# Side-chain replacements in a minibinder against an AraC-type domain

The target is a bacterial AraC-type arabinose-binding/dimerisation domain-containing protein.

Target sequence: MIRCVKLYTGEDGKSYFTEGSIDLPGGERGDFVSSLVGATSISFRETSQGGSFDWHTAPAHQFVLTLSGTLDFEMPDGSVVRINPGDVLWADDTVGQGHRWHLVDDQPWRRAYVIFAPDAQIPFVPA

Starting binder sequence: MTEKQKRIKVEWRRLLQQLYDAQAEQAKIFASQGAGSPAGRKVEARVRELQRRQAVLSPYLDV

Predicted complex (target, then binder):
């Protein structure tokens, strides 16, 4: 199972999250494969331990793939979702109040960003 | 977000759309004329320039 958390903007302009997973049908030889996701770019970023970013929106519709570091993402209503290494974040809250985040462990946040193609179909299964 | 960050996000997203359009045109030109053709080299240079301009703005934005 691959955990996926979707961040989205509600009708009230506030960011929320949905817990879920990447849809991995199959199981031949213990091999589970998602549908293909159209993407335009991949980029990599590292933020030193203790890093944070105050209230902001996602710059584009994208996956964020966490390779190291543990983060708390805080929503405007005070709710918090923790992102661990190996988790997939689907950042879809491109407008509104956005979210903020901070590193909660002593590791740098190493991650990849995958920006979706305009008509990408995201294999997300809500929990 | 600061007012500066909001203006950078607008420009970054504008460049992103131009990059999508340029990459789509590049695919058509490569298929019809080849990457080494004059049109192929021109569109490739356009794509690289858009990528470079976006990279200048990216440090001011994040997820």
């Amino acid at each position: 199972m691959i955990r996926c958390v979707k961040l989205y903007t509600g009708e009230d302009g506030k960011s929320y999250f949905t817990e879920g997973s990447i849809d991995l049908p199959g199981g031949e030889r213990g091999d589970f494969v998602s549908s293909l996701v159209g993407a335009t770019s991949i980029s990599f970023r590292e933020t030193s331990q203790g890093g944070s970013f105050d209230w902001h929106t996602a710059p584009a519709h994208q996956f964020v793939l966490t390779l190291s570091g543990t983060l708390d993402f805080e929503m405007p209503d005070g709710s918090v979702v923790r992102i661990n290494p190996g988790d997939v974040l689907w950042a879809d809250d491109t407008v509104g109040q956005g979210h903020r985040w901070h590193l909660v462990d002593d590791q740098p946040w190493r991650r990849a960003y995958v920006i979706f193609a305009p008509d990408a179909q995201i294999p997300f299964v809500p929990a | 977000m600061t007012e500066k960050q909001k203006r950078i996000k607008v420009e970054w997203r504008r460049l992103l759309q131009q990059l999508y359009d340029a990459q789509a045109e590049q695919a058509k030109i490569f298929a019809s004329q080849g990457a080494g053709s004059p049109a192929g080299r021109k569109v490739e240079a356009r794509v690289r320039e858009l990528q470079r301009r976006q990279a200048v703005l990216s440090p001011y934005l994040d997820v």

All structures and effects on binding described here are computer predictions, not measurements.

The first round changes L to K at position 61, in the binder's C-terminal tail, and the variant ranks far worse than the starting design. L61 rests against the target's P59 while its backbone hydrogen bonds to the target's R45. With lysine, the binder cannot be placed reliably, so there are no new contacts to inspect. A charged side chain may be a poor substitute for leucine beside a nonpolar proline ring. The starting sequence remains the working design.

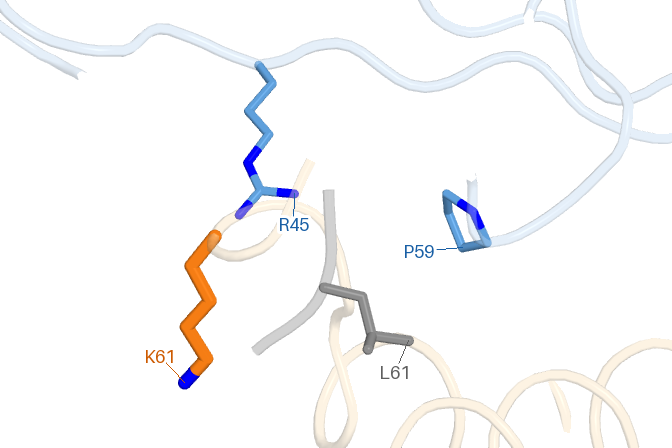
L to K at position 61, with the variant overlaid on the earlier pose, showing the old side chain in gray, the new one in orange and target residues R45 and P59 in blue. These views use one predicted model apiece and draw its polar contacts as dashes; the text follows the consensus of the predictions, so the two can differ.

Next door in the tail, D to Y at position 62 leaves the ranking about level. D62 forms salt bridges with the target's R45 and R111, hydrogen bonds to its Y113, and lies against its R45 and F53. Tyrosine gives up the polar links and settles against target residues F53 and H56, while the binder's R13 gains contacts and its K9 and V63 each lose one. The gains and losses seem to cancel, and D62 stays.

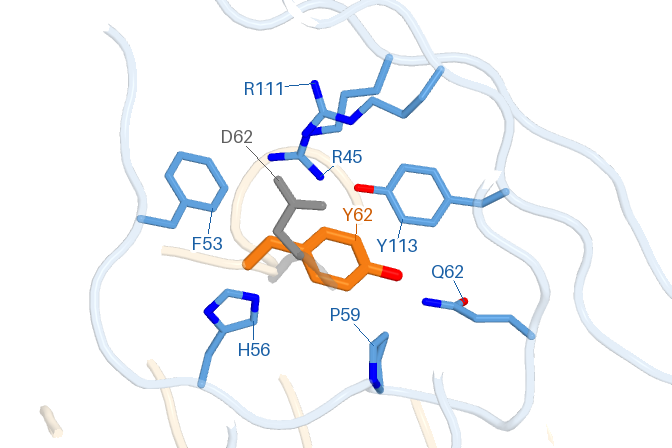
D to Y at position 62, with target residues including R45, F53, H56, R111 and Y113.

On the first helix, Y to F at position 20 also makes little difference to the prediction. Removing the hydroxyl costs a hydrogen bond to the backbone of the target's F116, but the ring still lies against the target's T40 and P118. This suggests that the ring does most of the work. The working design keeps its tyrosine.

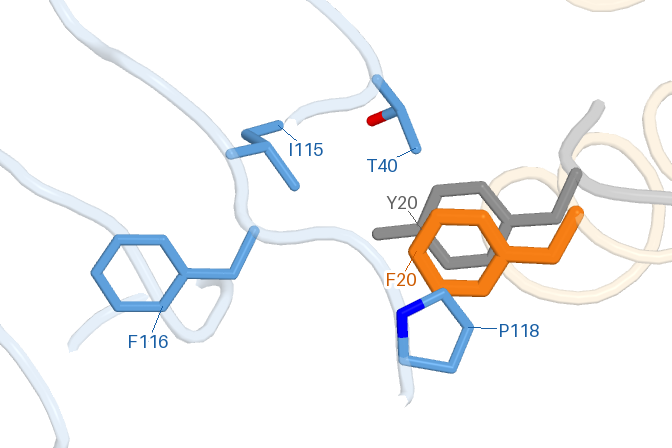
Y to F at position 20, beside target residues T40, I115, F116 and P118.

At the binder's N-terminus, M to H at position 1 ranks about the same as the working design. Methionine touches the target's H56 and makes a backbone-to-backbone hydrogen bond with its W55. Histidine loses the H56 contact but still bonds to the W55 backbone, and the binder's K9 and R13 adjust their hydrogen bonds. The methionine side chain looks dispensable, though the replacement is not adopted.

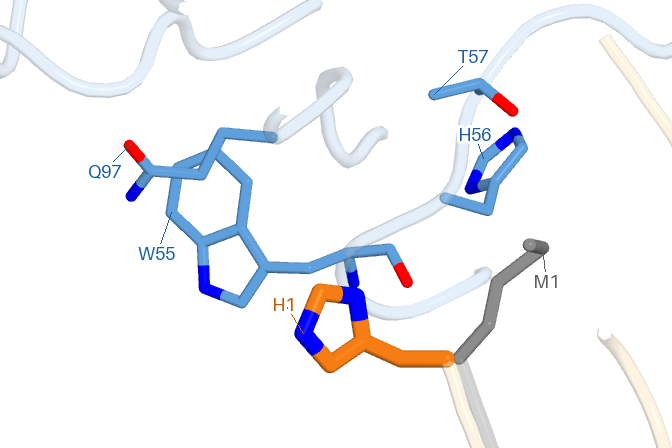
M to H at position 1, near target residues W55, H56, T57 and Q97.

At the opposite end of the chain, V to L at position 63 is expected to reduce affinity. Valine fits against the target's V64 and Y113, with its backbone hydrogen bonded to the target's H56 and W101. The leucine variant has no dependable modelled position. Both side chains are hydrophobic, so the trouble may be leucine's longer reach or different branching. Valine is retained.

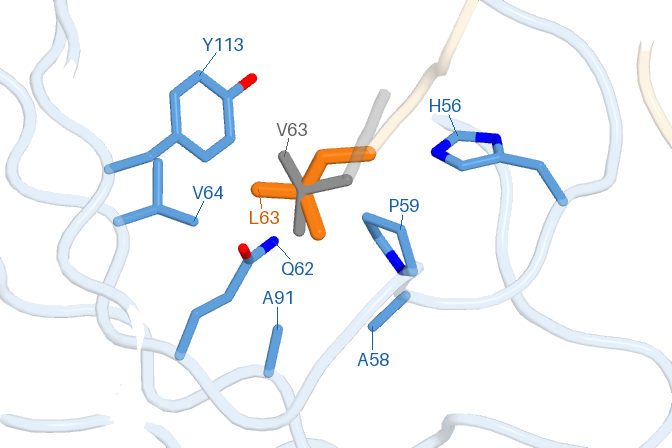
V to L at position 63, among target residues including H56, V64 and Y113.

Round six changes Q to L at position 51, on the second helix, and comes out far ahead in the prediction. Glutamine has no persistent contact with the target, and leucine only grazes the target's S41. Elsewhere, the binder's K9 and R13 gain hydrogen bonds to the backbone of target residues T57 and A58, respectively, and its Q23 meets the target's T40. Binder residues M1, K9 and Y20 each lose a bond to the target's backbone.

These contacts do not readily explain so large a gain. Leucine favors helices and might steady the binder's own fold, but that is an inference. L51 becomes part of the working design.

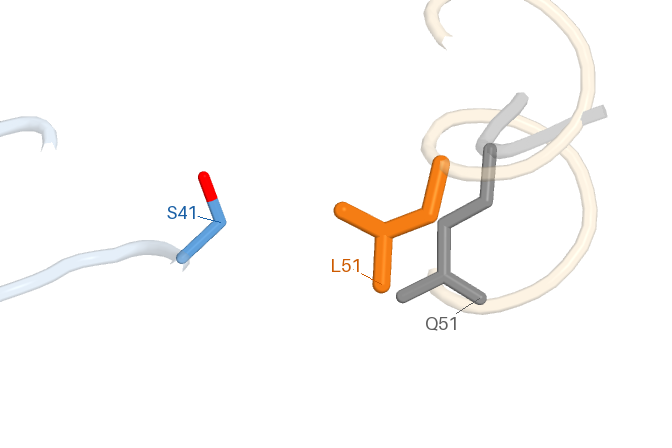
Q to L at position 51, with the target's S41.

On this new background, Y to V at position 20 ranks worse and is dropped. Valine still reaches the target's T40 and P118, but the binder's Q23 no longer leans on T40. A new contact between the binder's V63 and the target's W109 does not make up the difference. A small, branched side chain probably covers this patch less well than a broad ring.

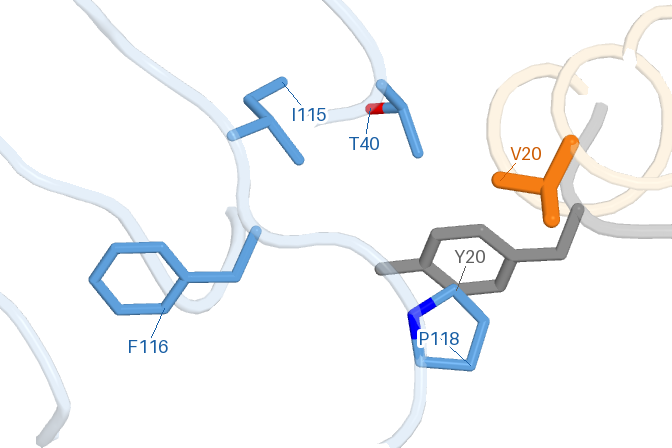
Y to V at position 20, facing target residues T40, I115, F116 and P118.

Round eight repeats Y to F at position 20, now with L51 present, and predicted affinity is essentially unchanged. Both rings contact the target's T40 and P118. Tyrosine's bond to the target's F116 is already absent from the working design, so there is presumably little to lose with the hydroxyl. Y20 stays.

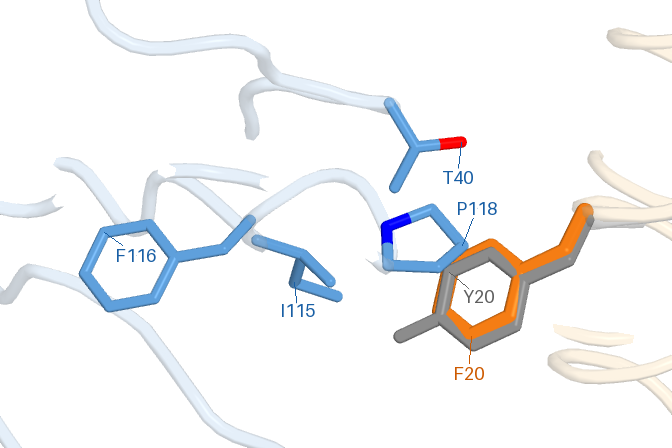
Y to F at position 20, shown with target residues T40, I115, F116 and P118.

Replacing K with L at position 9, on the first helix, is expected to enhance affinity. Lysine hydrogen bonds to the side chain and backbone of the target's T57, whereas leucine sits against the target's P59. Two backbone hydrogen bonds also return, from the binder's M1 to the target's W55 and from the binder's own P59 to the target's R45. Covering a proline ring with a nonpolar group may be worth more than polar bonds that tie down a flexible lysine and compete with water. L9 joins L51 in the working design.

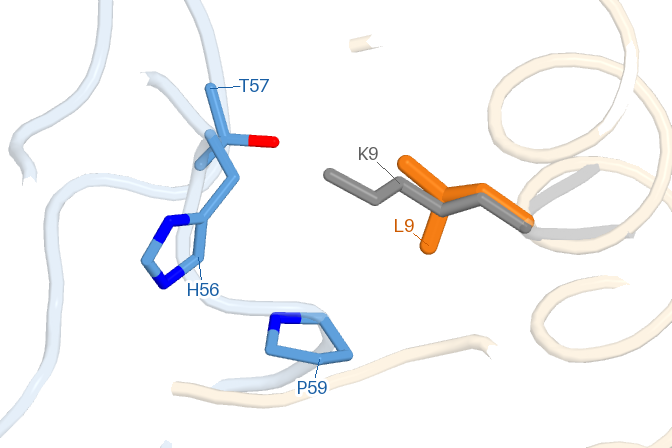
K to L at position 9, next to target residues H56, T57 and P59.

Round ten pairs W to M at position 12 with L to W at position 61, and falls far behind in the prediction. In the working design, W12 extends from the first helix across the target's P59, A60 and I115, and the L61 backbone bonds to the target's R45. The variant's placement is too uncertain to interpret. Losing the broad indole could hurt, as could crowding the tail, but the two effects cannot be separated. Neither replacement is kept.

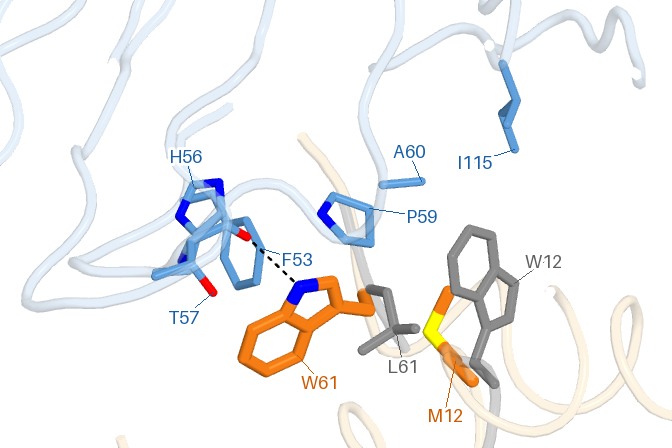
W to M at position 12 and L to W at position 61, with target residues including F53, P59, A60 and I115.

With Y to I at position 20, the design is expected to be a weaker binder. Isoleucine keeps the contact with the target's T40 but loses its P118, and the binder's Q23 loses its hydrogen bonds to T40. Like valine, isoleucine branches close to the backbone, and it apparently cannot stand in for a flat ring. The working design is unchanged.

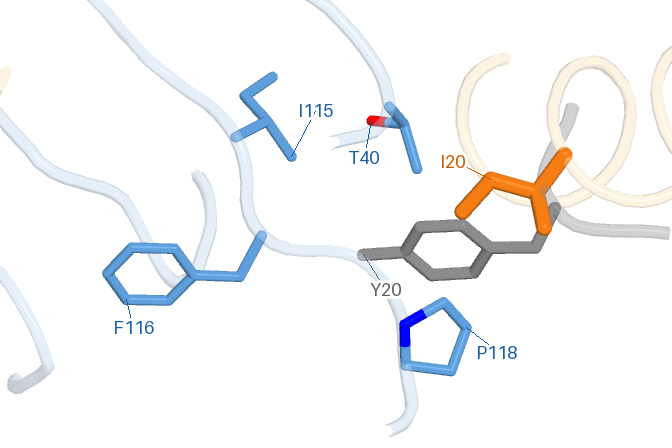
Y to I at position 20, alongside target residues T40, I115, F116 and P118.

Round twelve returns to L to K at position 61, which again ranks far worse and is discarded. As before, no reliable bound arrangement emerges. By now the only target contact of L61 is its backbone bond to R45, which lysine could also make in principle, so the contacts do not explain the drop. Perhaps the leucine side chain helps hold the tail in shape.

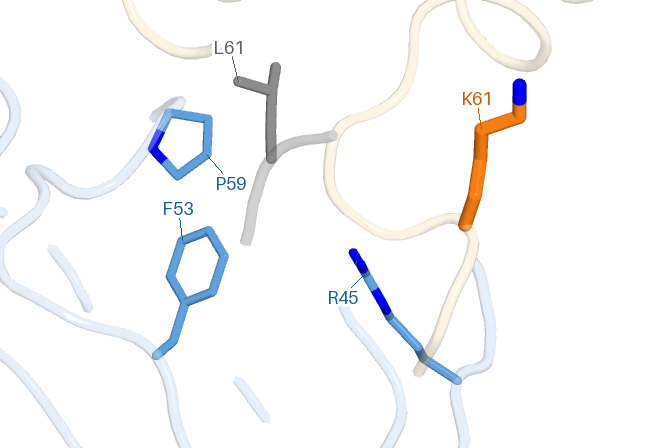
L to K at position 61, overlaid on the earlier pose, with target residues R45, F53 and P59.

Changing Y to M at position 20 comes out behind in the prediction, so tyrosine remains. Methionine reaches both T40 and P118 on the target, yet the hydrogen bonds from the binder's Q23 to T40 disappear again. Valine, isoleucine and methionine all disturb Q23 and rank worse, while phenylalanine does neither. An aromatic ring may both cover the patch and support Q23, one helical turn away.

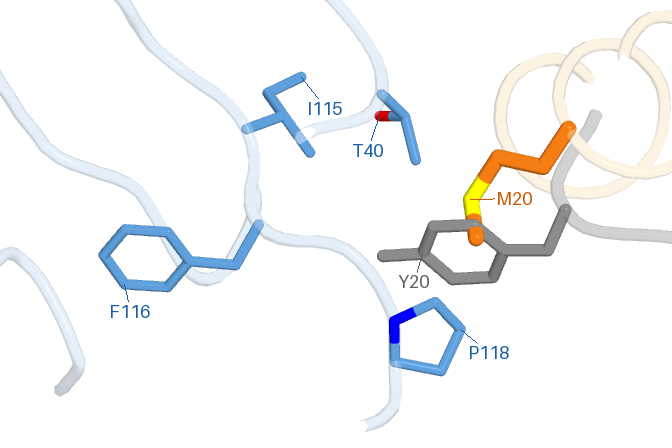
Y to M at position 20, with target residues T40, I115, F116 and P118.

Also on the first helix, R to S at position 13 is expected to reduce affinity. In the working design, arginine hydrogen bonds to the backbone of the target's A58, P59 and T94, all in loops. Serine makes only glancing contact with that proline. It is probably too short to replace arginine, whose guanidinium group can donate to several backbone carbonyls at once. R13 is retained.

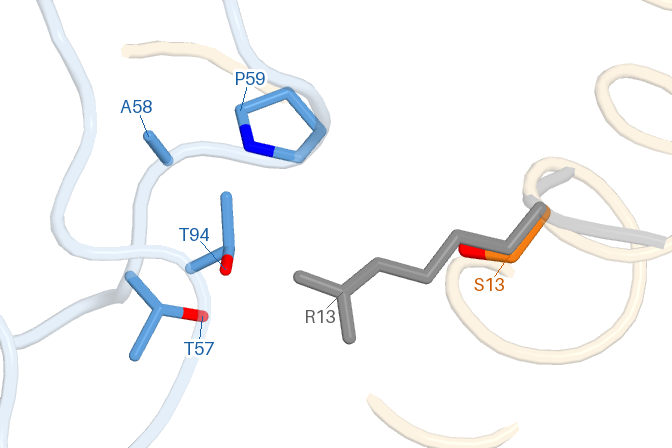
R to S at position 13, near target residues T57, A58, P59 and T94.

Round fifteen combines L to F at position 9 with V to K at position 63, and the result is expected to be a far weaker binder. Both original residues make nonpolar contacts, L9 with the target's P59 and V63 with its V64 and Y113. The variant yields no trustworthy pose. Phenylalanine may be too bulky, or lysine may bring charge into a hydrophobic spot, but neither is tested alone. The pair is set aside.

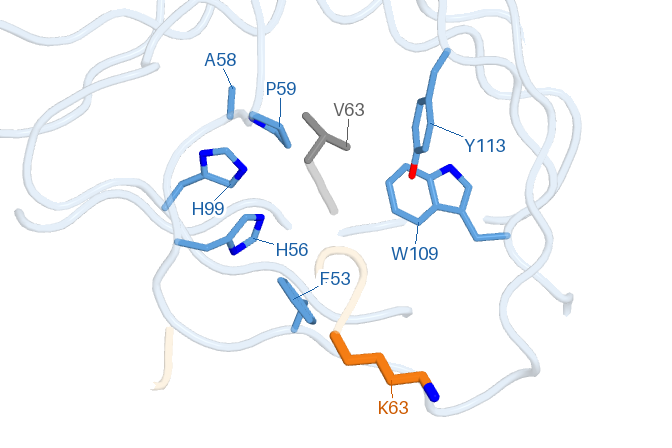
V to K at position 63, overlaid on the earlier pose, with target residues including H56, P59, W109 and Y113.

Another pair, R to E at position 13 and L to A at position 61, ranks far worse and is also left out. The prediction cannot settle where this variant sits. Glutamate cannot donate the hydrogen bonds that R13 gives to the target's backbone, and alanine removes most of the side chain from the residue that bonds to the target's R45. Either or both could account for the loss.

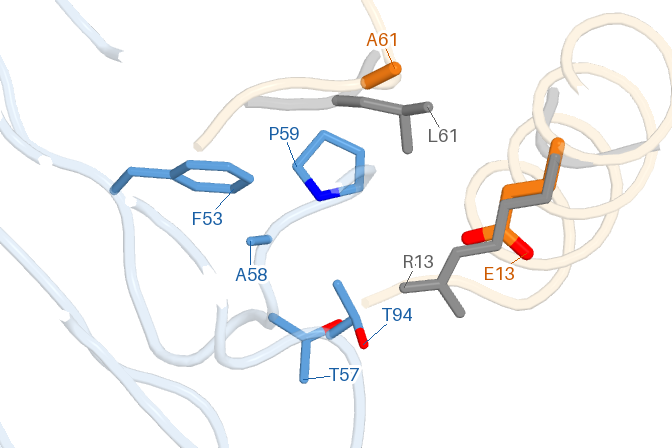
R to E at position 13 and L to A at position 61, with target residues F53, T57, A58, P59 and T94.

Round seventeen alters both ends, M to T at position 1 and V to Q at position 63, and comes out ahead in the prediction. Threonine bonds to the backbone of the target's W55 without methionine's contact with its H56. Glutamine keeps the backbone bond to the target's W101 and the contact with its Y113, gives up target residues H56 and V64, and reaches the target's P59.

Nearby contacts move too. The binder's R13 now rests on that same proline, and its D62 shifts from the target's R45 toward H56, while the binder's Q23 and P59 each lose a hydrogen bond. This round alone cannot assign the credit, and both T1 and Q63 enter the working design.

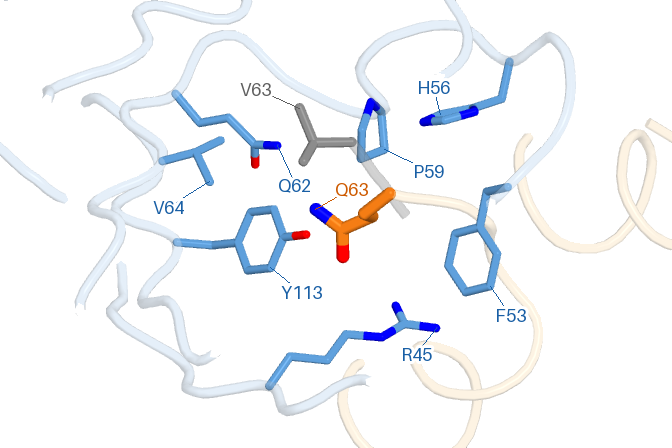
V to Q at position 63, among target residues including H56, P59, V64 and Y113.

Replacing R with V at position 13 is expected to reduce affinity sharply. Arginine's bonds to the backbone of the target's A58, P59 and T94 vanish, valine finds no lasting contact, and the binder shifts on the target. Together with the serine result, this suggests that the long hydrogen bond donor helps set the binder's position. Arginine stays.

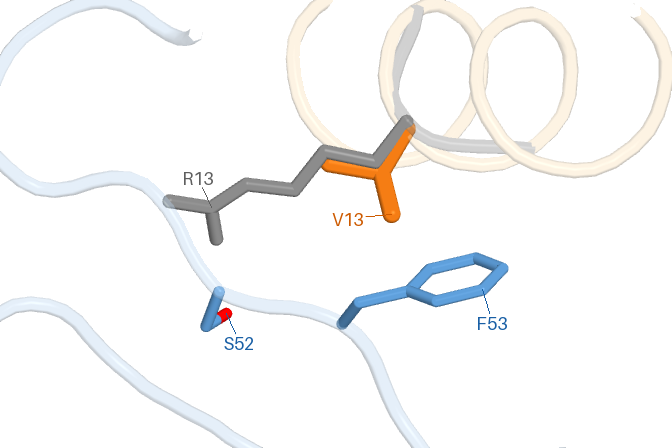
R to V at position 13, with the old binder overlaid on the new pose and target residues S52 and F53.

Round nineteen changes Q back to V at position 63, leaving T1 in place, and ranks worse. Valine bonds through its backbone to the target's H56 and W101 and touches its Q62, V64, A91 and Y113. The binder's D62 also regains salt bridges to the target's R45 and R111. Lost are the packing of binder residues 13 and 63 against the target's P59, and that of D62 against the target's H56. This isolates a predicted benefit from glutamine, possibly through better coverage of that loop, and shows that a longer list of contacts need not rank higher. Q63 is kept.

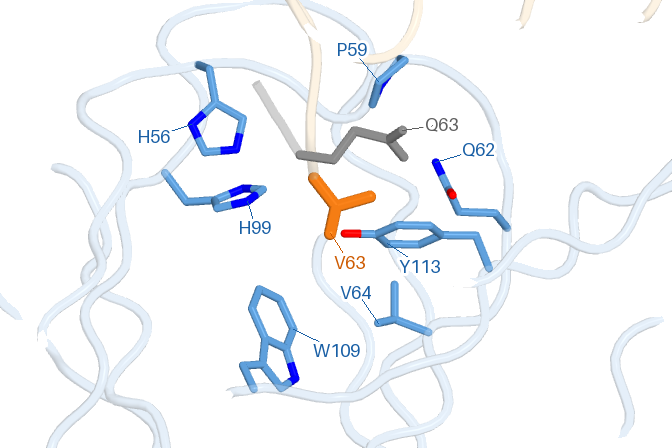
Q to V at position 63, with target residues including H56, P59, Q62, V64 and Y113.

The best design overall is the one from round seventeen, carrying M to T at position 1, K to L at position 9, Q to L at position 51 and V to Q at position 63. It ranks far better than the start, and its interface is predicted with confidence.

Final binder sequence: TTEKQKRILVEWRRLLQQLYDAQAEQAKIFASQGAGSPAGRKVEARVRELLRRQAVLSPYLDQ

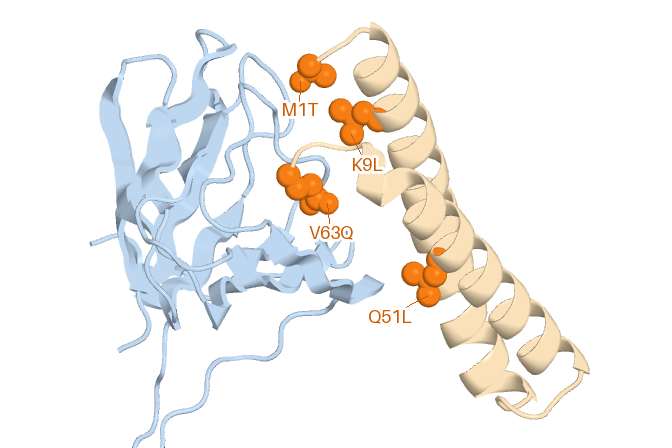
The whole final complex, with the target in pale blue, the binder in pale orange and the side chains that differ from the start as orange spheres.

The predictions favor a binder that surrounds the target's P59 and bonds to the loop backbone around it. On the first helix, that means leucine over lysine at position 9 and arginine at position 13, where short side chains fall behind. The binder's W12 and L16 extend the nonpolar surface to the target's I115, though neither is varied alone. Position 20 calls for an aromatic ring, tyrosine or phenylalanine, against the target's T40 and P118, rather than valine, isoleucine or methionine. On the second helix, leucine is strongly favored over glutamine at position 51 despite hardly meeting the target.

In the tail, the predictions favor leucine at position 61 and glutamine at position 63, whose backbones bond to the target's R45 and W101, respectively. Lysine at 61 and leucine at 63 are best avoided, as are the paired replacements that removed W12, R13 or L9. Positions 1 and 62 appear more forgiving, and the salt bridges from D62 do not seem necessary for a high predicted rank.